# Designing a minibinder for tubulin-specific chaperone A

The target is tubulin-specific chaperone A, a helical protein that assists β-tubulin folding. The site lies mainly along two of its helices, facing a 65-residue minibinder.

Target sequence: MSAEARQLKIKTGVVKRLAKEITMYQKEAEKQQARIQNLIDTGADEHDVRKQKEVLQESLVMIPDTQRRLQEAFADLEEFTQTVTDLKETPEFEAASAILEEARPQLSAEY

Starting binder: MSREERIDRMIRRALKPALKFLEKEVEEILEENGELSEEDIRYLIEYAEADLKDILRHYERLKRQ

The predicted pose of the binder on its target:
Amino acid sequence: MSAEARQLKIKTGVVKRLAKEITMYQKEAEKQQARIQNLIDTGADEHDVRKQKEVLQESLVMIPDTQRRLQEAFADLEEFTQTVTDLKETPEFEAASAILEEARPQLSAEY
Amino acid sequence: MSREERIDRMIRRALKPALKFLEKEVEEILEENGELSEEDIRYLIEYAEADLKDILRHYERLKRQ
């Protein structure tokens, strides 16, 4: 594997991980919202509801921070693919192109 | 909570998935190959470096705000 192909794999992995983290925080927030609603519906103590709302807020705060990190990693990968066009037929380039396409909608998502 | 405490929590939340991903990558390679080749080691170390540098830039940005 050439040094440039390895860099494609690394940069692709960073974008993929950050995109997955955004989804993880979104799912965590959805789970906490459902848990909060269940606590309210079953008459749980006010203290328990308040604690779960704090957990929800922590997940919500992480999304915009992770999105900014994703934007930077995405731009870095996208720029790099434009410099290594001689690698277009490699698995690493295909994976990079795929993650760029898959992650692009997450760059402009509002949270 | 103070600004420093908030930054600490955010950085901890960023570090944990990065470390877990690296651990999982090592486990998967060992499961498939039984060992880490020179290419595997180089990839793992360079990937970890890229991830940690991203988190460091994030920390530095948070401190400037």

Nothing here is measured: the structures are predictions, and every binding outcome is inferred from them. Swaps are always in the binder, and each variant is compared with the parent sequence, the best design so far.

## The middle of the interface

Q: Binder Pro17, in the first helix, rests against target Glu21. What does Pro17Leu do?

A: Predicted affinity is about the same. Leucine also reaches target Met24, but small losses elsewhere may offset this.

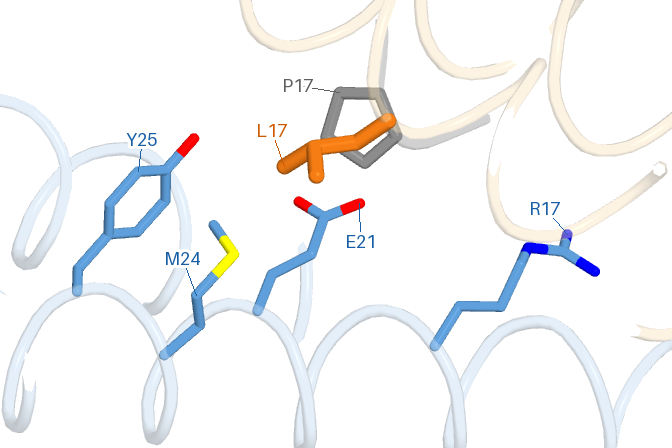
Pro17Leu near target Glu21 and Met24, with the old side chain gray, the new one orange and target residues blue. Each close-up shows one of several predicted models, with close polar atoms joined by dashes; the text goes by what most predictions agree on, which may be fewer bonds.

Q: Binder Asp51, in the second helix, forms a salt bridge with target Arg17. How does Asp51Gln fare?

A: It is predicted to bind much more tightly and becomes the parent sequence. Glutamine hydrogen-bonds to target Arg17 and touches target Val14. Binder Asp54 now pairs with that arginine, so a neutral residue at 51 may favor a better arrangement of charges.

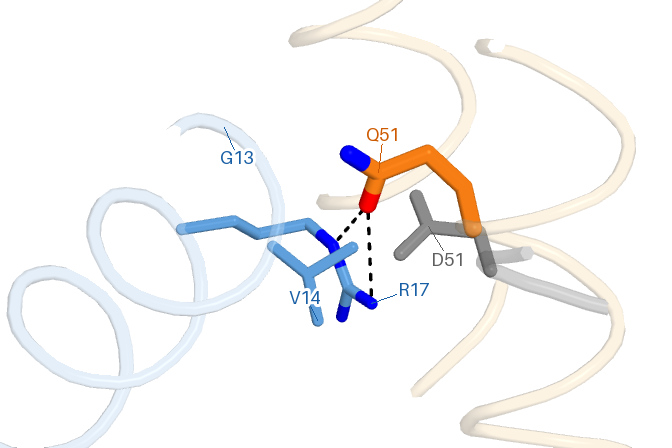
Asp51Gln with target Gly13, Val14 and Arg17.

Q: Binder Ala14 only grazes target Glu21, Tyr25, Met62 and Arg69. What follows from Ala14Gln?

A: Predicted affinity is lower. Glutamine meets target Met62 and hydrogen-bonds to target Arg69, but binder Met10, Arg13 and Pro17 lose contacts, suggesting that it disturbs these neighbors.

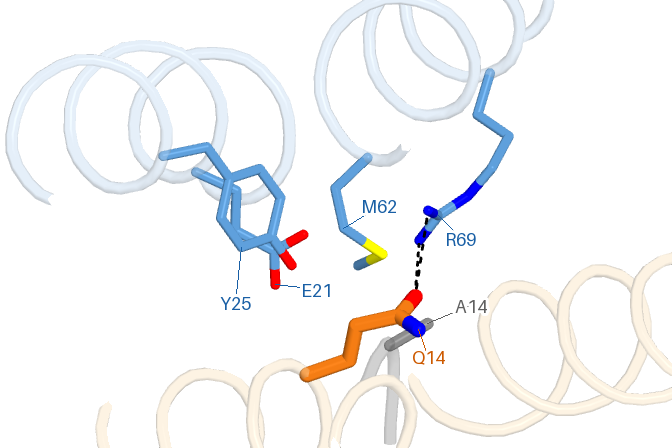
Ala14Gln with target Glu21, Tyr25, Met62 and Arg69.

Q: Binder Pro17 still touches target Glu21. What does Pro17Leu do with Gln51 present?

A: This variant is predicted to bind more weakly. Leucine adds target Met24 and Tyr25, while binder Ala18 and Phe21 lose contacts. Its value seems to depend on the surrounding sequence.

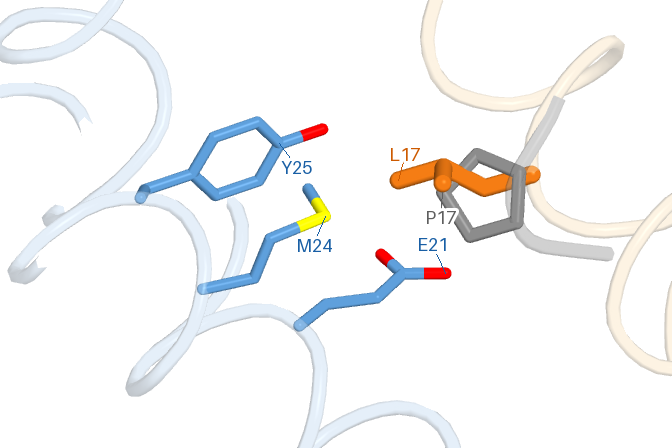
Pro17Leu with target Glu21, Met24 and Tyr25.

Q: Binder Phe21 lies against target Lys16, Arg17 and Lys20. What about Phe21Leu?

A: Predicted affinity is lower. Leucine keeps only target Arg17, probably because it covers less of these long side chains than a broad ring does.

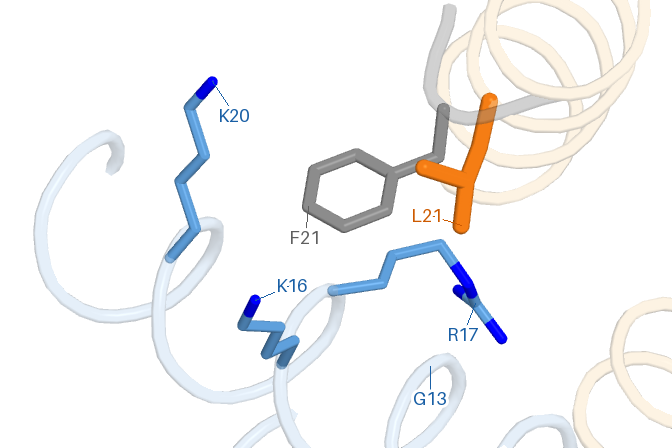
Phe21Leu with target Gly13, Lys16, Arg17 and Lys20.

Q: Binder Gln51 contacts target Val14 and Arg17, binder Tyr59 has no lasting contact, and binder Leu62 brushes target Asp65. How do Gln51Glu, Tyr59Leu and Leu62Phe fare together?

A: The variant is predicted to bind much more weakly. Glu51 forms a salt bridge with target Arg17 but leaves target Val14, and neither other new residue makes steady contact. Restoring an acid at 51 may hurt, though no swap can be singled out.

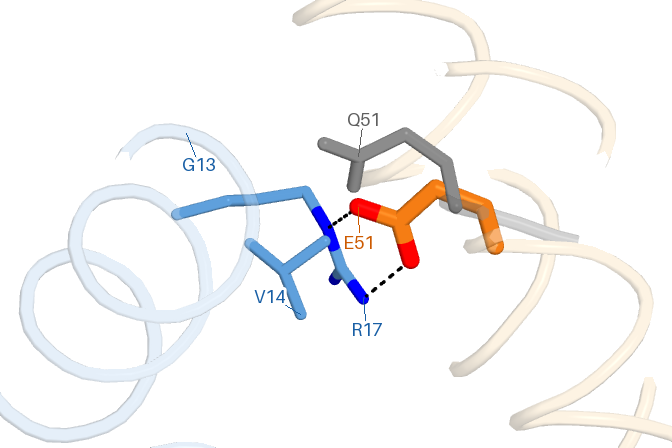
Gln51Glu with target Gly13, Val14 and Arg17.

## The edges and the second target helix

Q: Binder Arg9 pairs with target Glu58, binder Tyr43 covers target Arg6, Lys9 and Ile10, and binder Gln51 contacts target Val14 and Arg17. What do Arg9Ala, Tyr43Gln and Gln51Ser do together?

A: Predicted affinity hardly changes, and the parent sequence stays. Ala9 loses the salt bridge, Gln43 keeps target Arg6 and Lys9, and Ser51 only skims its partners. The contacts do not explain this tolerance.

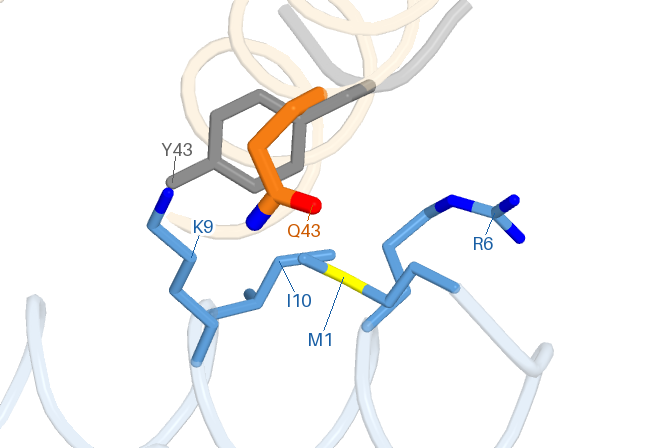
Tyr43Gln with target Met1, Arg6, Lys9 and Ile10.

Q: Binder Met10 spans target Val61, Met62 and Asp65. What is the effect of Met10Leu?

A: It is predicted to bind more weakly. Leucine retains only target Met62, so its shorter reach may be a cost in this sequence.

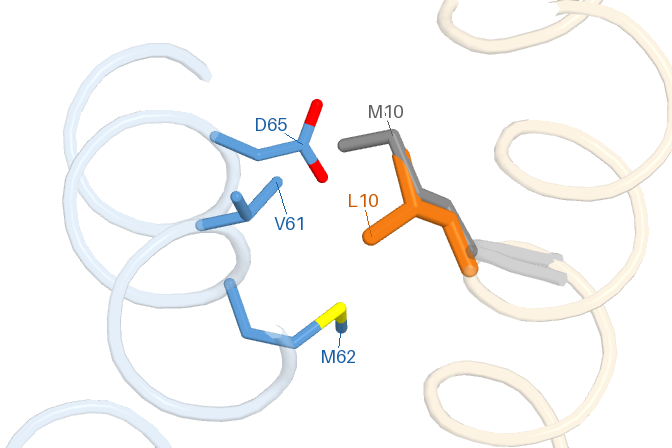
Met10Leu with target Val61, Met62 and Asp65.

Q: Binder Met10 has those same partners, binder Pro17 touches target Glu21, and binder Asp54 touches target Val14 while bridging target Arg17 and Arg69. What comes of Met10Ile, Pro17Leu and Asp54Glu together?

A: Predicted affinity is much higher, and all three enter the parent sequence. Ile10 keeps only target Met62, while Leu17 spreads across target Arg17, Lys20, Glu21 and Met24. Glu54 retains aspartate's contacts and adds target Leu18. Its extra length may improve the fit, but the credit cannot be divided.

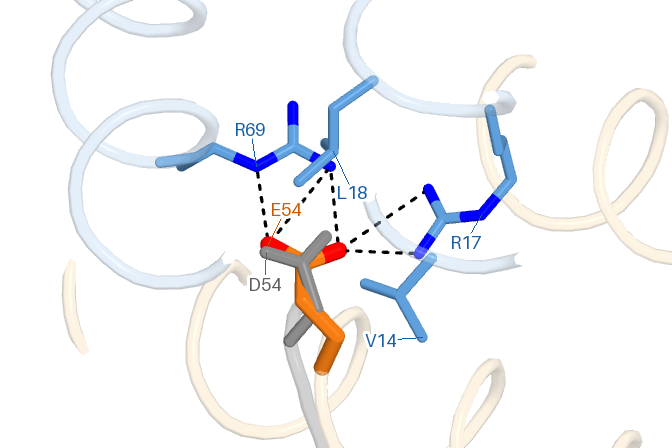
Asp54Glu with target Val14, Arg17, Leu18 and Arg69.

Q: Binder His58 leans on target Arg69 and hydrogen-bonds to it. Does His58Asn matter?

A: Predicted affinity is essentially unchanged. Asparagine keeps the contact without the hydrogen bond, which therefore seems dispensable.

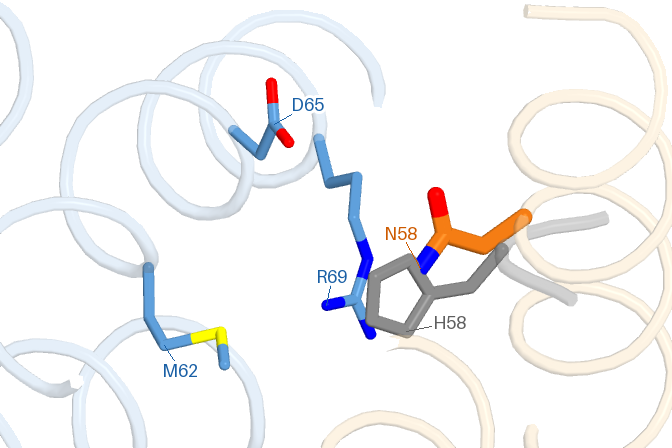
His58Asn with target Met62, Asp65 and Arg69.

## Around target Arg17 and Glu21

Q: Binder Ala14 now lightly touches target Arg17 and Glu21. How does Ala14Lys fare?

A: It is predicted to bind more weakly. Lysine forms a salt bridge with target Glu21 but sits close to target Arg17, and binder Glu54 loses its bridge to target Arg69. Positive charge probably fits poorly near these arginines.

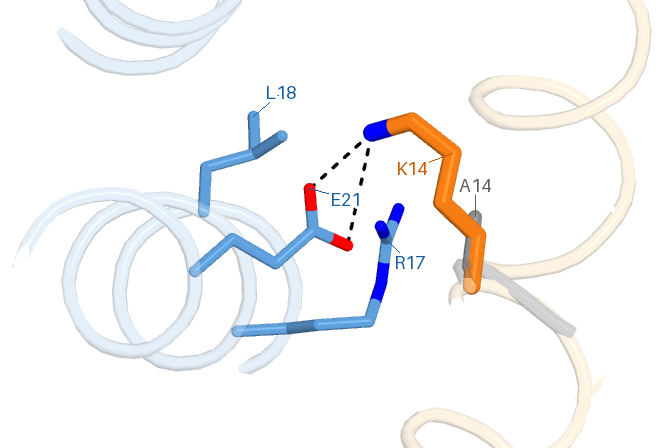
Ala14Lys with target Arg17, Leu18 and Glu21.

Q: Binder Leu17 contacts target Arg17, Lys20, Glu21 and Met24. What does Leu17Gln change?

A: Predicted affinity stays about level, so leucine remains. Glutamine keeps all but target Lys20, suggesting that this largely polar patch does not demand a hydrophobic partner.

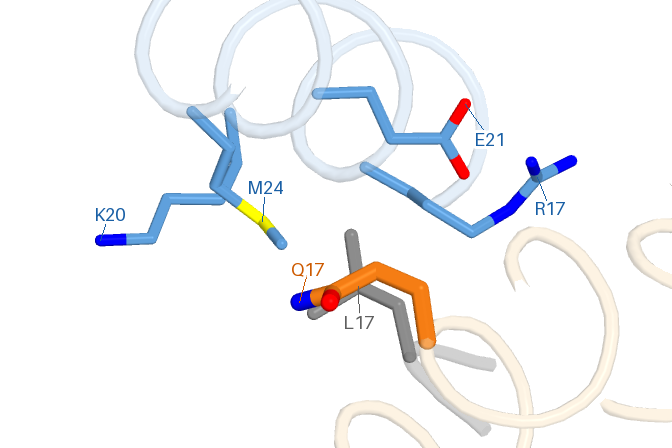
Leu17Gln with target Arg17, Lys20, Glu21 and Met24.

## Along the binder's second helix

Q: Binder Tyr43 covers target Arg6, Lys9 and Ile10. What happens with Tyr43Gly?

A: The variant is predicted to bind much more weakly, in a different pose where glycine only grazes target Arg17. Since glutamine was tolerated in combination, the likely problem is having no side chain, which removes packing and can destabilize a helix.

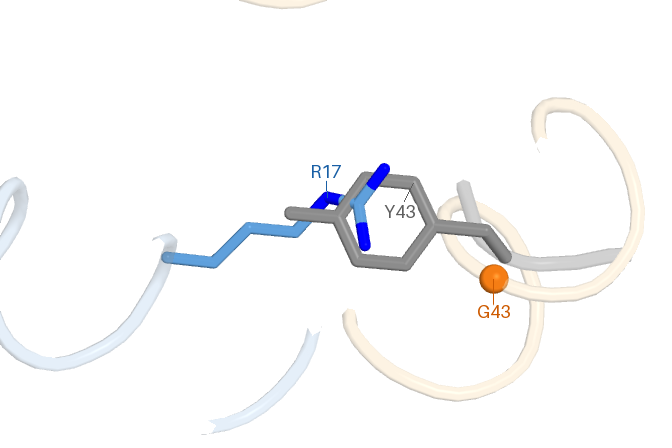
Tyr43Gly near target Arg17, with the old binder laid onto the new pose.

Q: Binder Tyr47 lies over target Ile10 and Gly13. What about Tyr47Ile?

A: Predicted affinity is lower. Isoleucine hardly reaches either, and binder Leu17 and Phe21 lose contacts. A large ring probably fills the space above the target's glycine better.

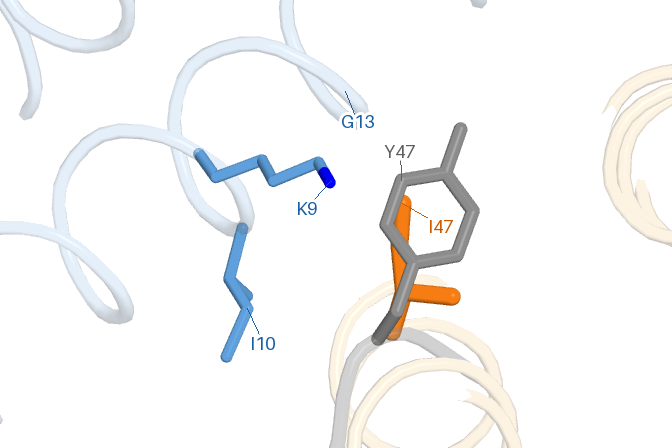
Tyr47Ile with target Lys9, Ile10 and Gly13.

Q: Binder Arg13 touches target Tyr25 and pairs with target Glu28, binder Glu46 pairs with target Arg6, and binder Tyr47 covers target Ile10 and Gly13. How do Arg13Leu, Glu46Val and Tyr47Leu fare together?

A: This variant is predicted to bind much more weakly. Leu13 keeps target Tyr25, and Val46 and Leu47 touch target Ile10, but the salt bridges and the contact with target Gly13 vanish. Any of these losses could contribute.

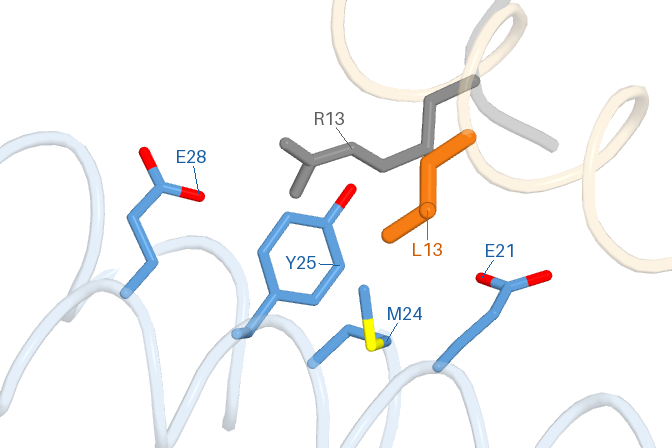
Arg13Leu with target Glu21, Met24, Tyr25 and Glu28.

Q: Binder Glu54 touches target Val14 and Leu18 and bridges target Arg17 and Arg69. What does Glu54Ile do?

A: Predicted affinity is much lower. The pose shifts, leaving isoleucine against target Arg69 and Ala73. An acid linking the arginines probably helps hold the binder in register across both target helices.

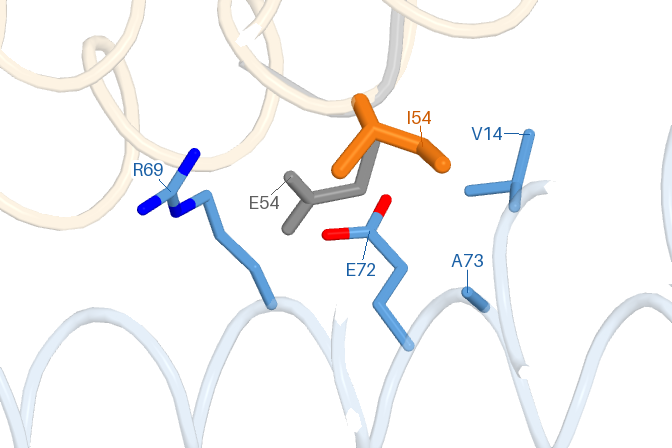
Glu54Ile with target Val14, Arg69, Glu72 and Ala73, the old binder laid onto the new pose.

Q: Binder Ile55 rests against target Arg17. What follows from Ile55Phe?

A: It is predicted to bind much more weakly. The pose shifts, phenylalanine only brushes target Arg69, and binder Leu17 loses target Arg17 and Lys20. The ring may be too bulky here.

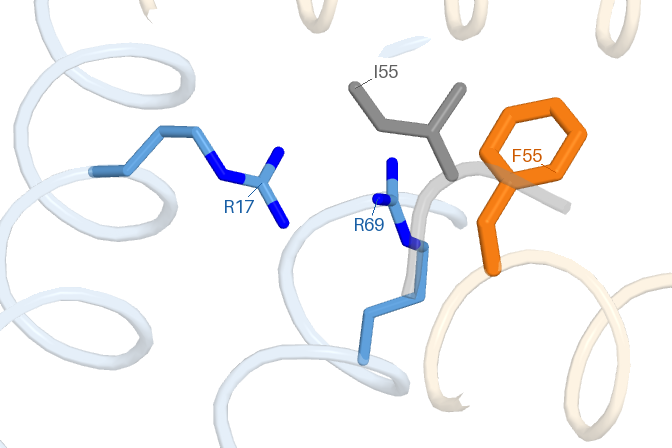
Ile55Phe with target Arg17 and Arg69.

## Between the target helices

Q: Binder Ala14 still grazes target Arg17 and Glu21. What does Ala14Gln do alongside Ile10, Leu17 and Glu54?

A: Predicted affinity is higher, and the swap is kept. Glutamine hydrogen-bonds to target Arg69, while binder His58 moves its hydrogen bond from that arginine to target Asp65. Gln14 made the same bond when it lowered predicted affinity, so the changed neighbors probably accommodate it better.

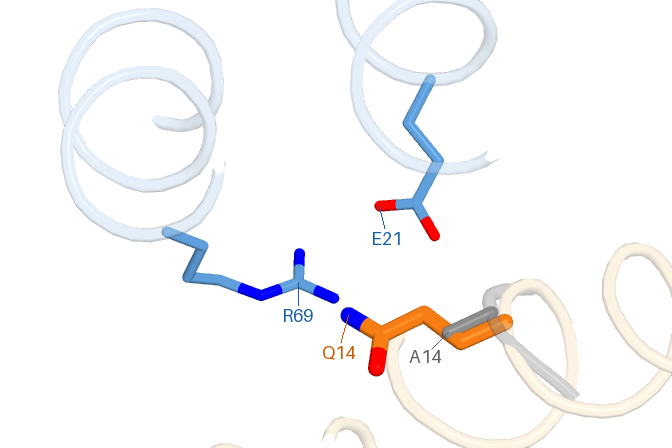
Ala14Gln with target Glu21 and Arg69.

## What this target wants

The best design carries Met10Ile, Ala14Gln, Pro17Leu, Asp51Gln and Asp54Glu. It is predicted to bind much more tightly than the starting binder, with a confidently modelled interface.

Final binder: MSREERIDRIIRRQLKLALKFLEKEVEEILEENGELSEEDIRYLIEYAEAQLKEILRHYERLKRQ

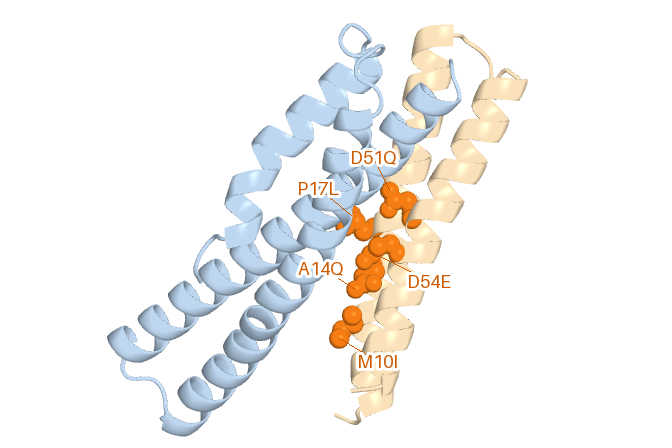
The final complex, with the target pale blue, the binder pale orange and side chains that differ from the start as orange spheres.

The predictions favor a binder organized around target Arg17 and Arg69: an acid at binder position 54 to bridge them, neutral glutamine at 51, and isoleucine at 55. Glutamine at 14 helps only in the setting of Ile10, Leu17 and Glu54.

They also favor aromatic rings at binder positions 21 and 47, covering the target's basic side chains and its Gly13, and a substantial side chain at 43. Binder Arg13 and Glu46 supply complementary charges, though their individual value is untested. Binder positions 17 and 58 accept polar amides.

The predictions argue against lysine at binder position 14, glycine at 43, isoleucine at 54, phenylalanine at 55, and smaller aliphatic replacements for the rings at 21 and 47. Leucine at 10 and an acid at 51 also look unfavorable, and any swap needs judging among its neighbors.